The target is a bacterial restriction endonuclease, or possibly one domain of it. Its site combines a loop and helix near the N-terminus with neighboring surface, including a helix near the C-terminus. The binder is an antibody Fv. Its heavy and light chain residues are marked HC and LC and numbered sequentially along each chain, and unmarked residues belong to the target. All structures and binding outcomes here are computed, not measured.

Target sequence: MVSLNPYEFQDLIAFLLDGMGYHISEVAQKGPDGGVDIIAYTDPLGAQQPRILVQVKHKPETSIPPAEIQQLAGAMKRPSDVGIFATSGNFSSNAKKEARNSGQHIELIDFGRLIDLWQEHYQDLSDEQKNILPLHPIYFLGSNE

Starting design, our initial reference: VH: EVQLVESGGGLIQPGGSLRLSCAASGFTVSSYSMSWVRQAPGKGLEWVSVITLRGNTYYADSVKGRFTISRDNSKNTLYLQMSSLRAEDTAVYYCARTPSRDPGYWGQGTMVTVSS VL: DIQMTQSPFTLSASVGDRVTITCRASQSVESNLNWYQQKPGKAPKLLIYAASILQSGVPSRFSGSESGTDFTLTISSLQPEDFATYYCQQTYTIPYTFGQGTKVEIK

The predicted pose of the binder on its target:
């Protein structure tokens, strides 16, 4: 995880969303630090609400400040827009407050939640997608009835 | 074992076109970020282009609009389509798997010479 | 574009010496910094990635460290096979720029 660069981390988030059943309609061409990084929908055509705007930050040693949440909120121009902010680090307490107190629906995915979601949805990923962050199951001896 | 083998280099006149190939074995090309890097004779390394896991492509300003990186997943091969070649494009071209969660690897290179 | 300034350009050392090569980024690259070794007529070989992670199969005498925008490759005890040219590369933002190289020569 730490050895991924920002472009690879953005791809990891896009693969996760794909494995969770979201449909990616756009990934930023300028790189992960400008504007909204990923646009997704719940349907393949992007015909249904909500539009999902995803901001991605690969900063494993950094707490995301509230200004970053405000930037995502500012990009959510439609009333039905949903925001997702994903980081390889964590969120400051003020950033969490900003998201909770927003009049907009913003979900926060810190490193721990990211790993949980990756594990939960791992089997829905393609073999190529799994390679960005491979998991190996641990097996225990079971009992036969 | 991982291997990357470049081919397609040669002598070409200015303004010409050439396609470089990089055959990969021991891993799946589409599972990694893949780059082209070049080295002019007696000079340092210069990054040329990258294709990301999701297939996004990026280029150095010196080649943007003239070079196209691509991959063929069925052949497990990376390509660099070069057009409008110039004398300053003369270099050894390396195919590289960008390091991240796994080791990085480089091919041995293929020489491109652009000369009248 | 991020400029990577490597120093020194040439370094003379004896077998057994501790060798230090530096690379300065013109702006933050976080830890997205690779170190490569290249011998004449051969392709570069990755030594260190993510500023400090040793590539598999690379001897433990090689190490990398960072302080702000300054990055250091250290060879704790130089061996005969370590005489080569060394490059840094940032992979934080395209273009993924390289340093100019440091040639390590036998004294």
């Amino acid at each position: 995880m730490v050895s991924l660069n920002p472009y690879e981390f953005q791809d990891l988030i896009a693969f996760l969303l794909d494995g969770m059943g979201y449909h990616i309609s756009e990934v930023a061409q300028k790189g992960p630090d400008g504007g909204v990084d990923i646009i997704a929908y719940t349907d393949p055509l992007g015909a249904q609400q909500p539009r999902i705007l995803v901001q991605v930050k690969h900063k494993p040693e950094t707490s995301i400040p509230p200004a970053e949440i405000q930037q995502l909120a500012g990009a959510m121009k439609r009333p039905s827009d949903v925001g997702i902010f994903a980081t390889s680090g964590n969120f400051s307490s003020n950033a969490k407050k900003e998201a909770r107190n927003s009049g907009q629906h913003i979900e926060l995915i810190d490193f721990g939640r990211l790993i949980d979601l990756w594990q939960e949805h791992y089997q829905d990923l393609s073999d190529e997608q799994k390679n960005i962050l491979p998991l190996h199951p641990i097996y225990f001896l079971g009992s036969n009835e | 074992e991982v291997q990357l083998v470049e081919s397609g280099g040669g002598l070409i006149q200015p303004g010409g076109s050439l396609r470089l190939s990089c055959a990969a074995s021991g891993f799946t090309v589409s599972s990694y970020s893949m780059s082209w890097v070049r080295q002019a004779p007696g000079k340092g390394l210069e990054w040329v282009s990258v294709i990301t896991l999701r297939g996004n492509t990026y280029y150095a300003d010196s080649v943007k609009g003239r070079f196209t990186i691509s991959r063929d997943n069925s052949k497990n091969t990376l390509y660099l389509q070069m057009s409008s070649l110039r004398a300053e494009d003369t270099a050894v071209y390396y195919c590289a798997r960008t390091p991240s969660r796994d080791p990085g690897y480089w091919g041995q290179g293929t020489m491109v010479t652009v000369s009248s | 574009d991020i400029q990577m300034t490597q120093s020194p350009f040439t370094l003379s050392a004896s077998v057994g010496d501790r060798v230090t090569i530096t690379c300065r980024a013109s702006q933050s690259v976080e830890s997205n910094l690779n170190w490569y070794q290249q011998k004449p007529g051969k392709a570069p070989k990755l030594l260190i990635y993510a500023a400090s992670i040793l590539q598999s199969g690379v001897p433990s005498r090689f190490s990398g460290s960072e302080s702000g925008t300054d990055f250091t490759l250290t060879i704790s005890s130089l061996q005969p096979e370590d005489f080569a040219t060394y490059y840094c590369q940032q992979t934080y933002t395209i273009p993924y720029t390289f340093g100019q190289g440091t040639k390590v020569e036998i004294k």

We begin with LC Tyr96→Leu, replacing a CDR-L3 tyrosine that hydrogen-bonds to Asn5 and rests against Tyr7. Given this change, the binder is predicted to bind far worse. No reliable pose emerges. Leucine has neither the ring nor the hydroxyl, so either loss could matter.

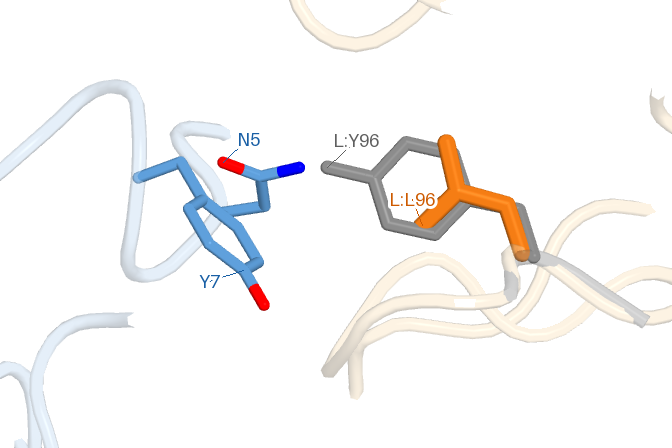
LC Tyr96→Leu beside Asn5 and Tyr7, with the old side chain gray, the new one orange and target residues blue. In every panel, a dashed line is a polar contact in that particular model; only those that persist from model to model count as bonds in the text.

HC Ser31→Phe alters a CDR-H1 serine that touches and hydrogen-bonds to Asn131. Predicted affinity stays about level with the reference. Phenylalanine lies against Asp127, Glu128 and Asn131, and its backbone bonds to Asn131. The wider contact apparently brings no net gain, so serine stays.

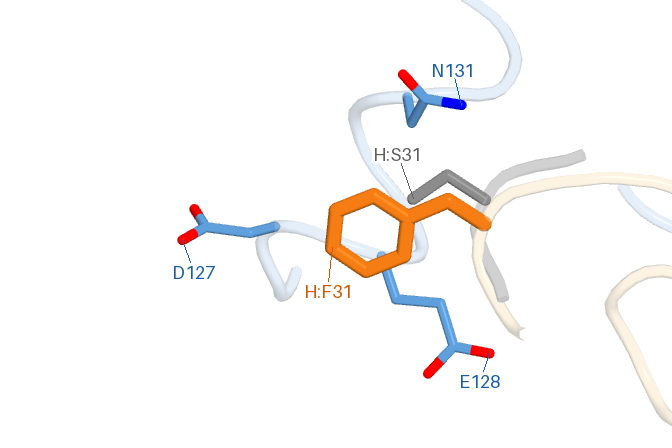
HC Ser31→Phe with Asp127, Glu128 and Asn131.

In CDR-H3, HC Pro99→Ile replaces a proline that only grazes Glu8. This form is predicted to grip far less tightly, and its placement is uncertain. Contacts do not explain the loss, though proline's rigid backbone may shape the loop.

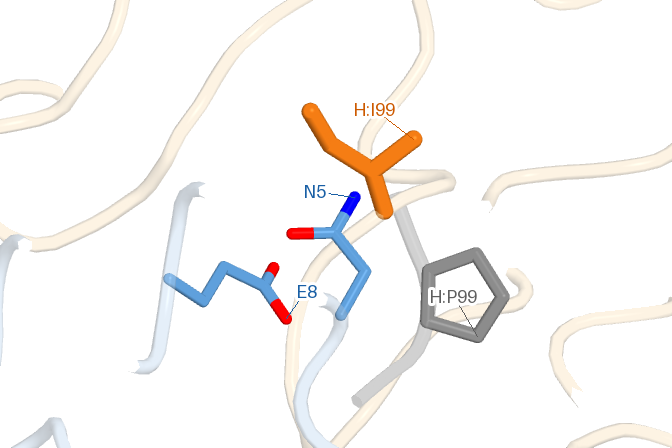
HC Pro99→Ile near Asn5 and Glu8.

LC Tyr96→Phe revisits the tyrosine that meets Asn5 and Tyr7. It yields a binder expected to hold less firmly than the reference, again without a dependable pose. Only the hydroxyl is removed, which suggests that the bond to Asn5 matters. The penalty is milder than with leucine, so the ring probably contributes too.

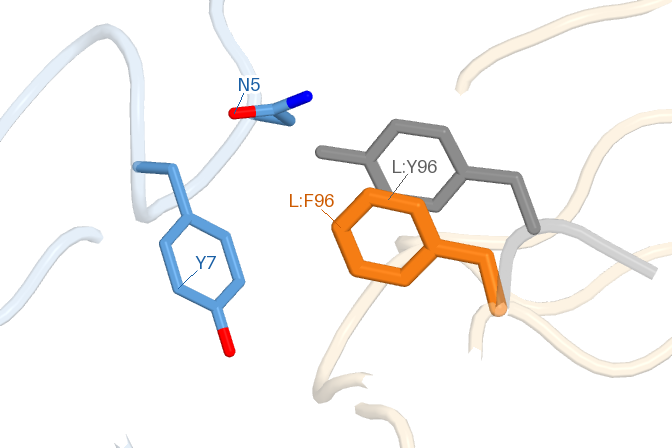
LC Tyr96→Phe beside Asn5 and Tyr7.

HC Leu53→Ala shortens a CDR-H2 residue that contacts Asp11, Phe15 and Ile132 and bonds to Asp11 through its backbone. With this change built in, the target is predicted to find the binder much the same partner. Yet alanine makes no lasting contact and the binder docks differently, so we cannot conclude that leucine is idle in the original pose. Leucine is kept.

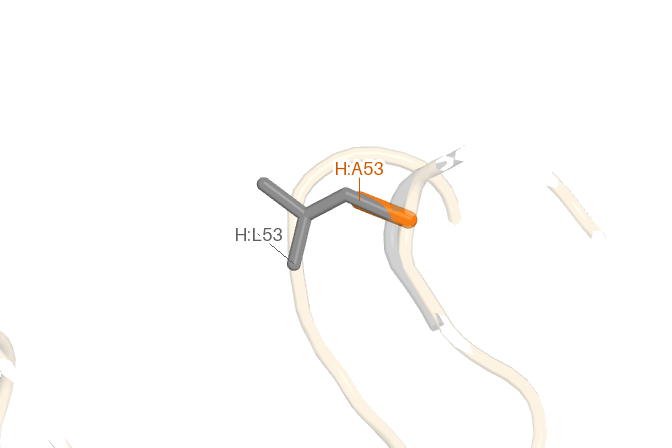
HC Leu53→Ala with the two binders superimposed and no target residue near enough to draw.

HC Ser33→Arg changes a CDR-H1 serine that just brushes Glu8. If the binder receives it, binding is expected to be much worse. The model settles on no clear pose. Despite the nearby acid, a long, charged side chain may be hard to accommodate here.

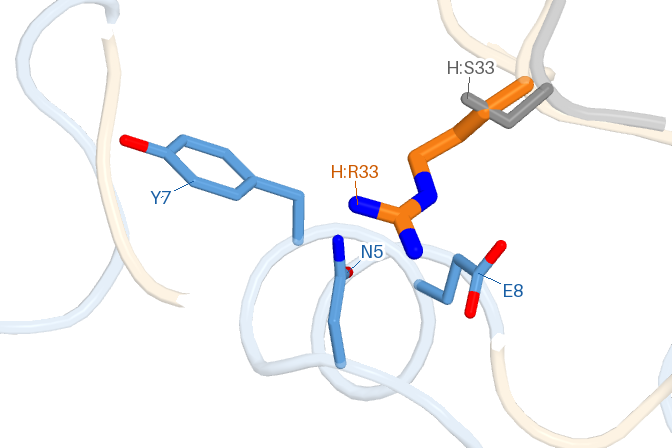
HC Ser33→Arg near Asn5, Tyr7 and Glu8.

HC Arg54→Glu/LC Tyr96→His is a double mutant. The arginine lies against Asp11, Ala14 and Phe15, with a backbone bond to Asp11, while the tyrosine engages Asn5 and Tyr7. Predicted affinity falls far below the reference, with no trustworthy pose. Glutamate may repel Asp11 and histidine may fall short of Asn5, but we cannot separate the effects.

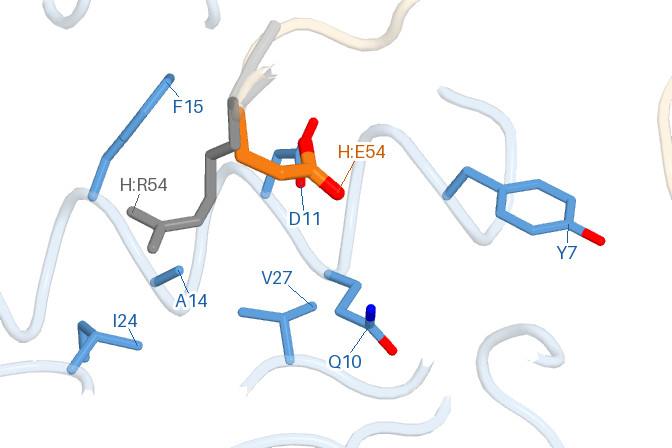
HC Arg54→Glu among target residues including Asp11, Ala14 and Phe15.

LC Thr93→Leu replaces a CDR-L3 threonine in marginal contact with Tyr7. This form is predicted to grip more tightly and becomes the reference. Leucine settles against Tyr7, plausibly because a larger nonpolar side chain covers the ring better. Elsewhere, HC Asn56 gains contact with Val27, and HC Ser100 a hydrogen bond to Glu8.

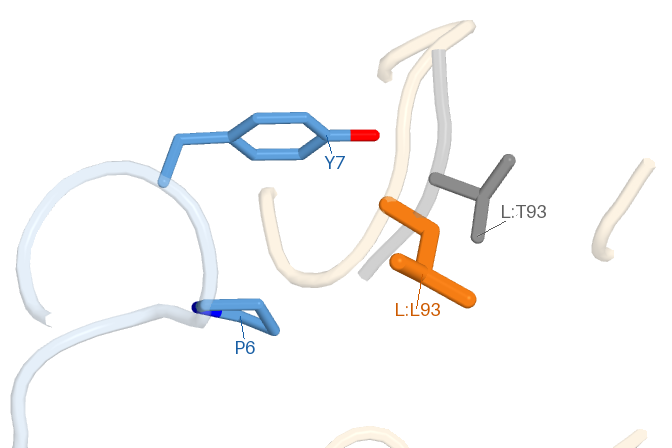
LC Thr93→Leu with Pro6 and Tyr7.

HC Ser100→Tyr exchanges that CDR-H3 partner of Glu8. It yields a binder expected to hold less firmly than the reference. Tyrosine touches Leu4, Glu8 and Ile132 and bonds to the Asn131 backbone, but the bond to Glu8 is gone. Although HC Arg101 gains Pro134, it loses its bond to Ile132, HC Arg54 its bond to Asp11, and HC Asn56 its contact with Val27. The added bulk seems to unsettle the wider interface.

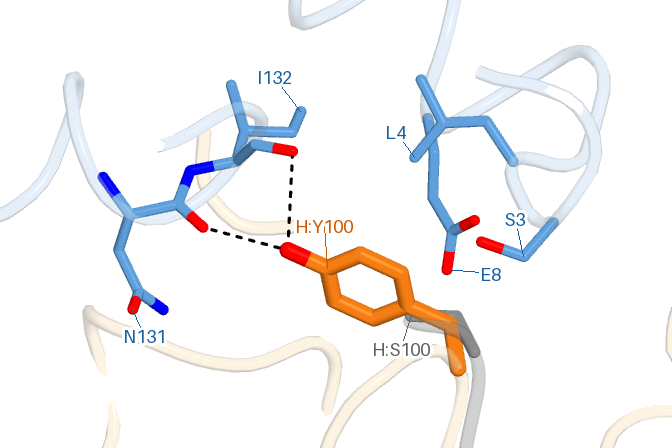
HC Ser100→Tyr with Ser3, Leu4, Glu8, Asn131 and Ile132.

Now take HC Arg54→Thr. In the reference, this arginine contacts Asp11, Ala14, Phe15 and Ile24, and its backbone bonds to Asp11. The target is predicted to find the mutant a tighter partner, so we carry it forward. Threonine bonds to Asp11 through its side chain and nestles against Asp11, Phe15 and Val27. A hydroxyl paired with a methyl group probably suits this partly acidic, partly greasy patch. HC Asn56 also gains Ala28 and Gln29, while HC Ser31 trades Asn131 for Glu128 and HC Thr52 loses its bond to Asp11.

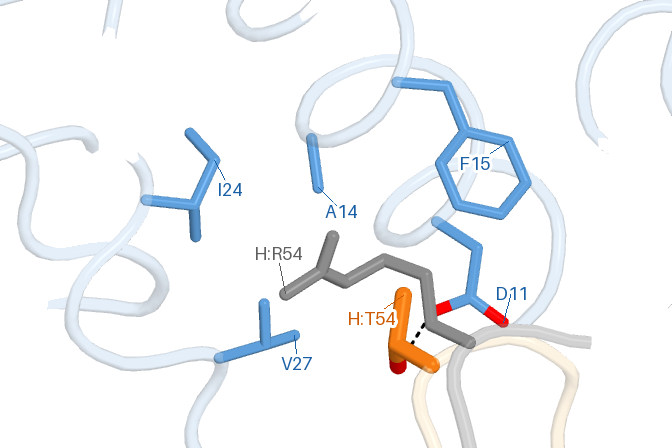
HC Arg54→Thr with Asp11, Ala14, Phe15, Ile24 and Val27.

HC Asn56→Val changes a CDR-H2 residue that touches Gln29 and hydrogen-bonds to the backbone of Val27 and Ala28. Given valine, the binder is predicted to bind better, and this becomes the reference. Valine lies along Val27, Ala28 and Gln29, and HC Leu53 gains packing against Asp11. A nonpolar fit may be worth more here than hydrogen bonds, whose partners must first shed water.

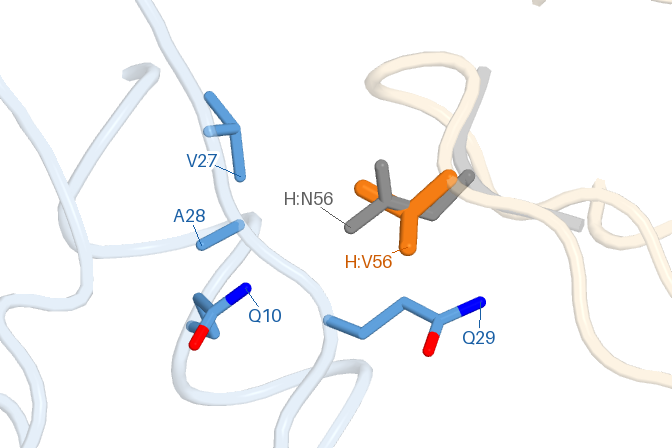
HC Asn56→Val with Gln10, Val27, Ala28 and Gln29.

LC Ala50→Gly/LC Leu93→Pro alters a CDR-L2 alanine with no persistent contact and the leucine now resting on Pro6 and Tyr7. Predicted affinity drops sharply from the reference. Glycine likewise makes no stable contact, and proline scarcely reaches Tyr7. The binder shifts, and although HC Ser31 regains its bond to Asn131, HC Thr54 loses Val27 and HC Val56 loses Ala28 and Gln29. Proline may distort CDR-L3, though glycine could share the blame.

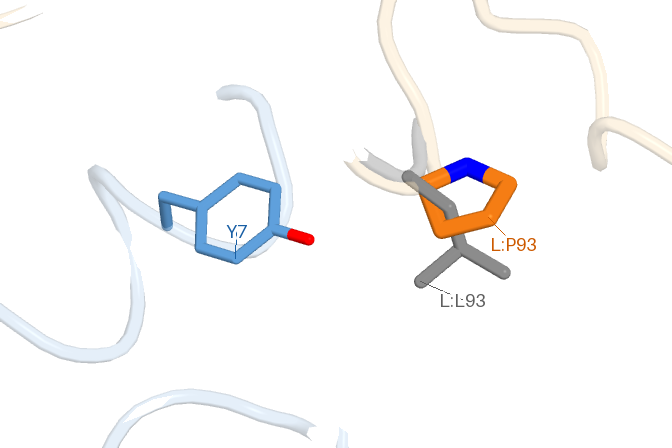
LC Leu93→Pro near Tyr7.

In CDR-L1, LC Asn32→Phe replaces an asparagine that lightly touches Ser3 and Asn5. This form is expected to grip far less tightly, and it cannot be placed with confidence. A bulky ring may crowd the target's N-terminal loop.

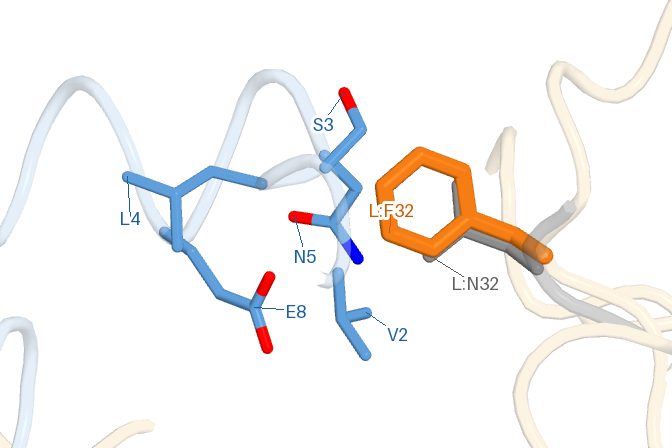
LC Asn32→Phe near Val2, Ser3, Leu4, Asn5 and Glu8.

LC Asn32→Lys/LC Leu93→Ile changes the same asparagine along with the leucine on Pro6 and Tyr7. The pair yields a binder predicted to hold far less firmly than the reference. In a different pose, lysine contacts Tyr7 and bonds to Gln10, while isoleucine meets Lys30. A larger residue may again fit poorly at LC position 32, but isoleucine's branching could also matter.

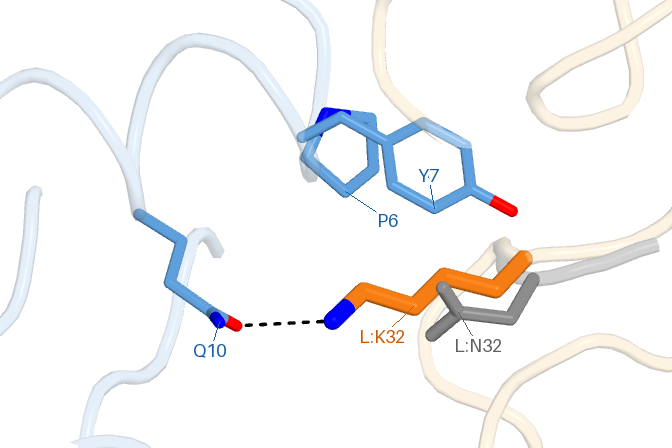
LC Asn32→Lys with Pro6, Tyr7 and Gln10.

HC Ser33→Tyr/LC Tyr92→Trp replaces a serine now lacking any consistent contact and a CDR-L3 tyrosine lying against Asn5 and Pro6. With both changes, the target is predicted to find the binder a tighter partner, and both are kept. HC Tyr33 contacts Tyr7, Glu8 and Asp11, hydrogen-bonding to Asp11 and to the backbone of Tyr7 and Glu8. LC Trp92 retains Asn5 and Pro6 and adds His58. HC Leu53 gives up its backbone bond to Asp11, and LC Tyr96 its packing against Tyr7. Either change could drive the gain. Since tyrosine fits, size alone probably does not explain the arginine result at HC position 33.

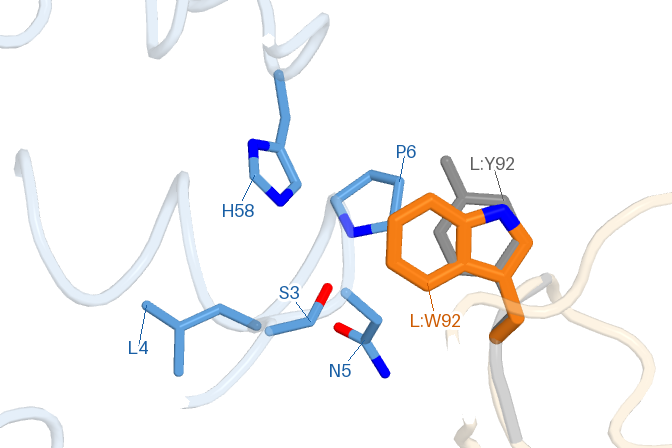
LC Tyr92→Trp with Ser3, Leu4, Asn5, Pro6 and His58.

The best design overall is therefore HC Ser33→Tyr/HC Arg54→Thr/HC Asn56→Val/LC Tyr92→Trp/LC Thr93→Leu. It is predicted to bind far better than the starting design, and its interface is modeled with confidence.

Final sequence: VH: EVQLVESGGGLIQPGGSLRLSCAASGFTVSSYYMSWVRQAPGKGLEWVSVITLTGVTYYADSVKGRFTISRDNSKNTLYLQMSSLRAEDTAVYYCARTPSRDPGYWGQGTMVTVSS VL: DIQMTQSPFTLSASVGDRVTITCRASQSVESNLNWYQQKPGKAPKLLIYAASILQSGVPSRFSGSESGTDFTLTISSLQPEDFATYYCQQTWLIPYTFGQGTKVEIK

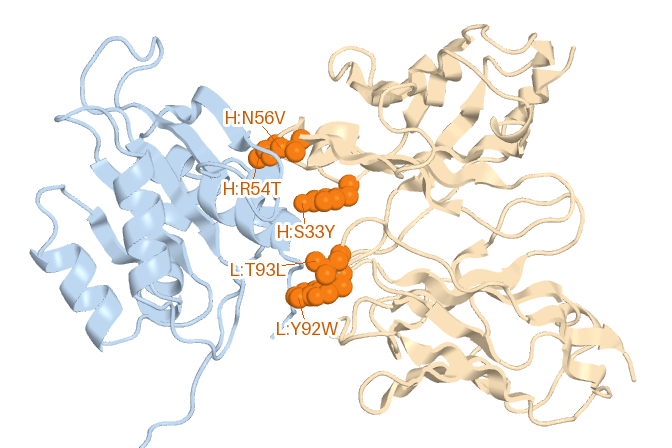
The final complex, with the target pale blue, the binder pale orange and side chains that differ from the start as orange spheres.

What does this target want? Around Asn5, Pro6 and Tyr7, the predictions favor an aromatic and nonpolar CDR-L3, with LC Leu93 and LC Ile94 against Tyr7 and LC Tyr96 offering its hydroxyl to Asn5. They favor HC Tyr33 and LC Trp92 as a pair, reaching the first helix and His58 respectively. From Asp11 and Phe15 across to Gln29, they prefer compact side chains, namely the hydroxyl-bearing HC Thr54 and nonpolar HC Val56. Near Glu8, they favor keeping rigid HC Pro99 and small, polar HC Ser100.

They disfavor removing the LC Tyr96 hydroxyl, placing arginine at HC position 33, or adding large rings at HC position 100 or LC position 32. Glutamate at HC position 54, proline at LC position 93 and lysine at LC position 32 are suspect, although each appears only in a double mutant. Extra contact alone is a poor guide, so judge each side chain by its effect on the whole modeled interface.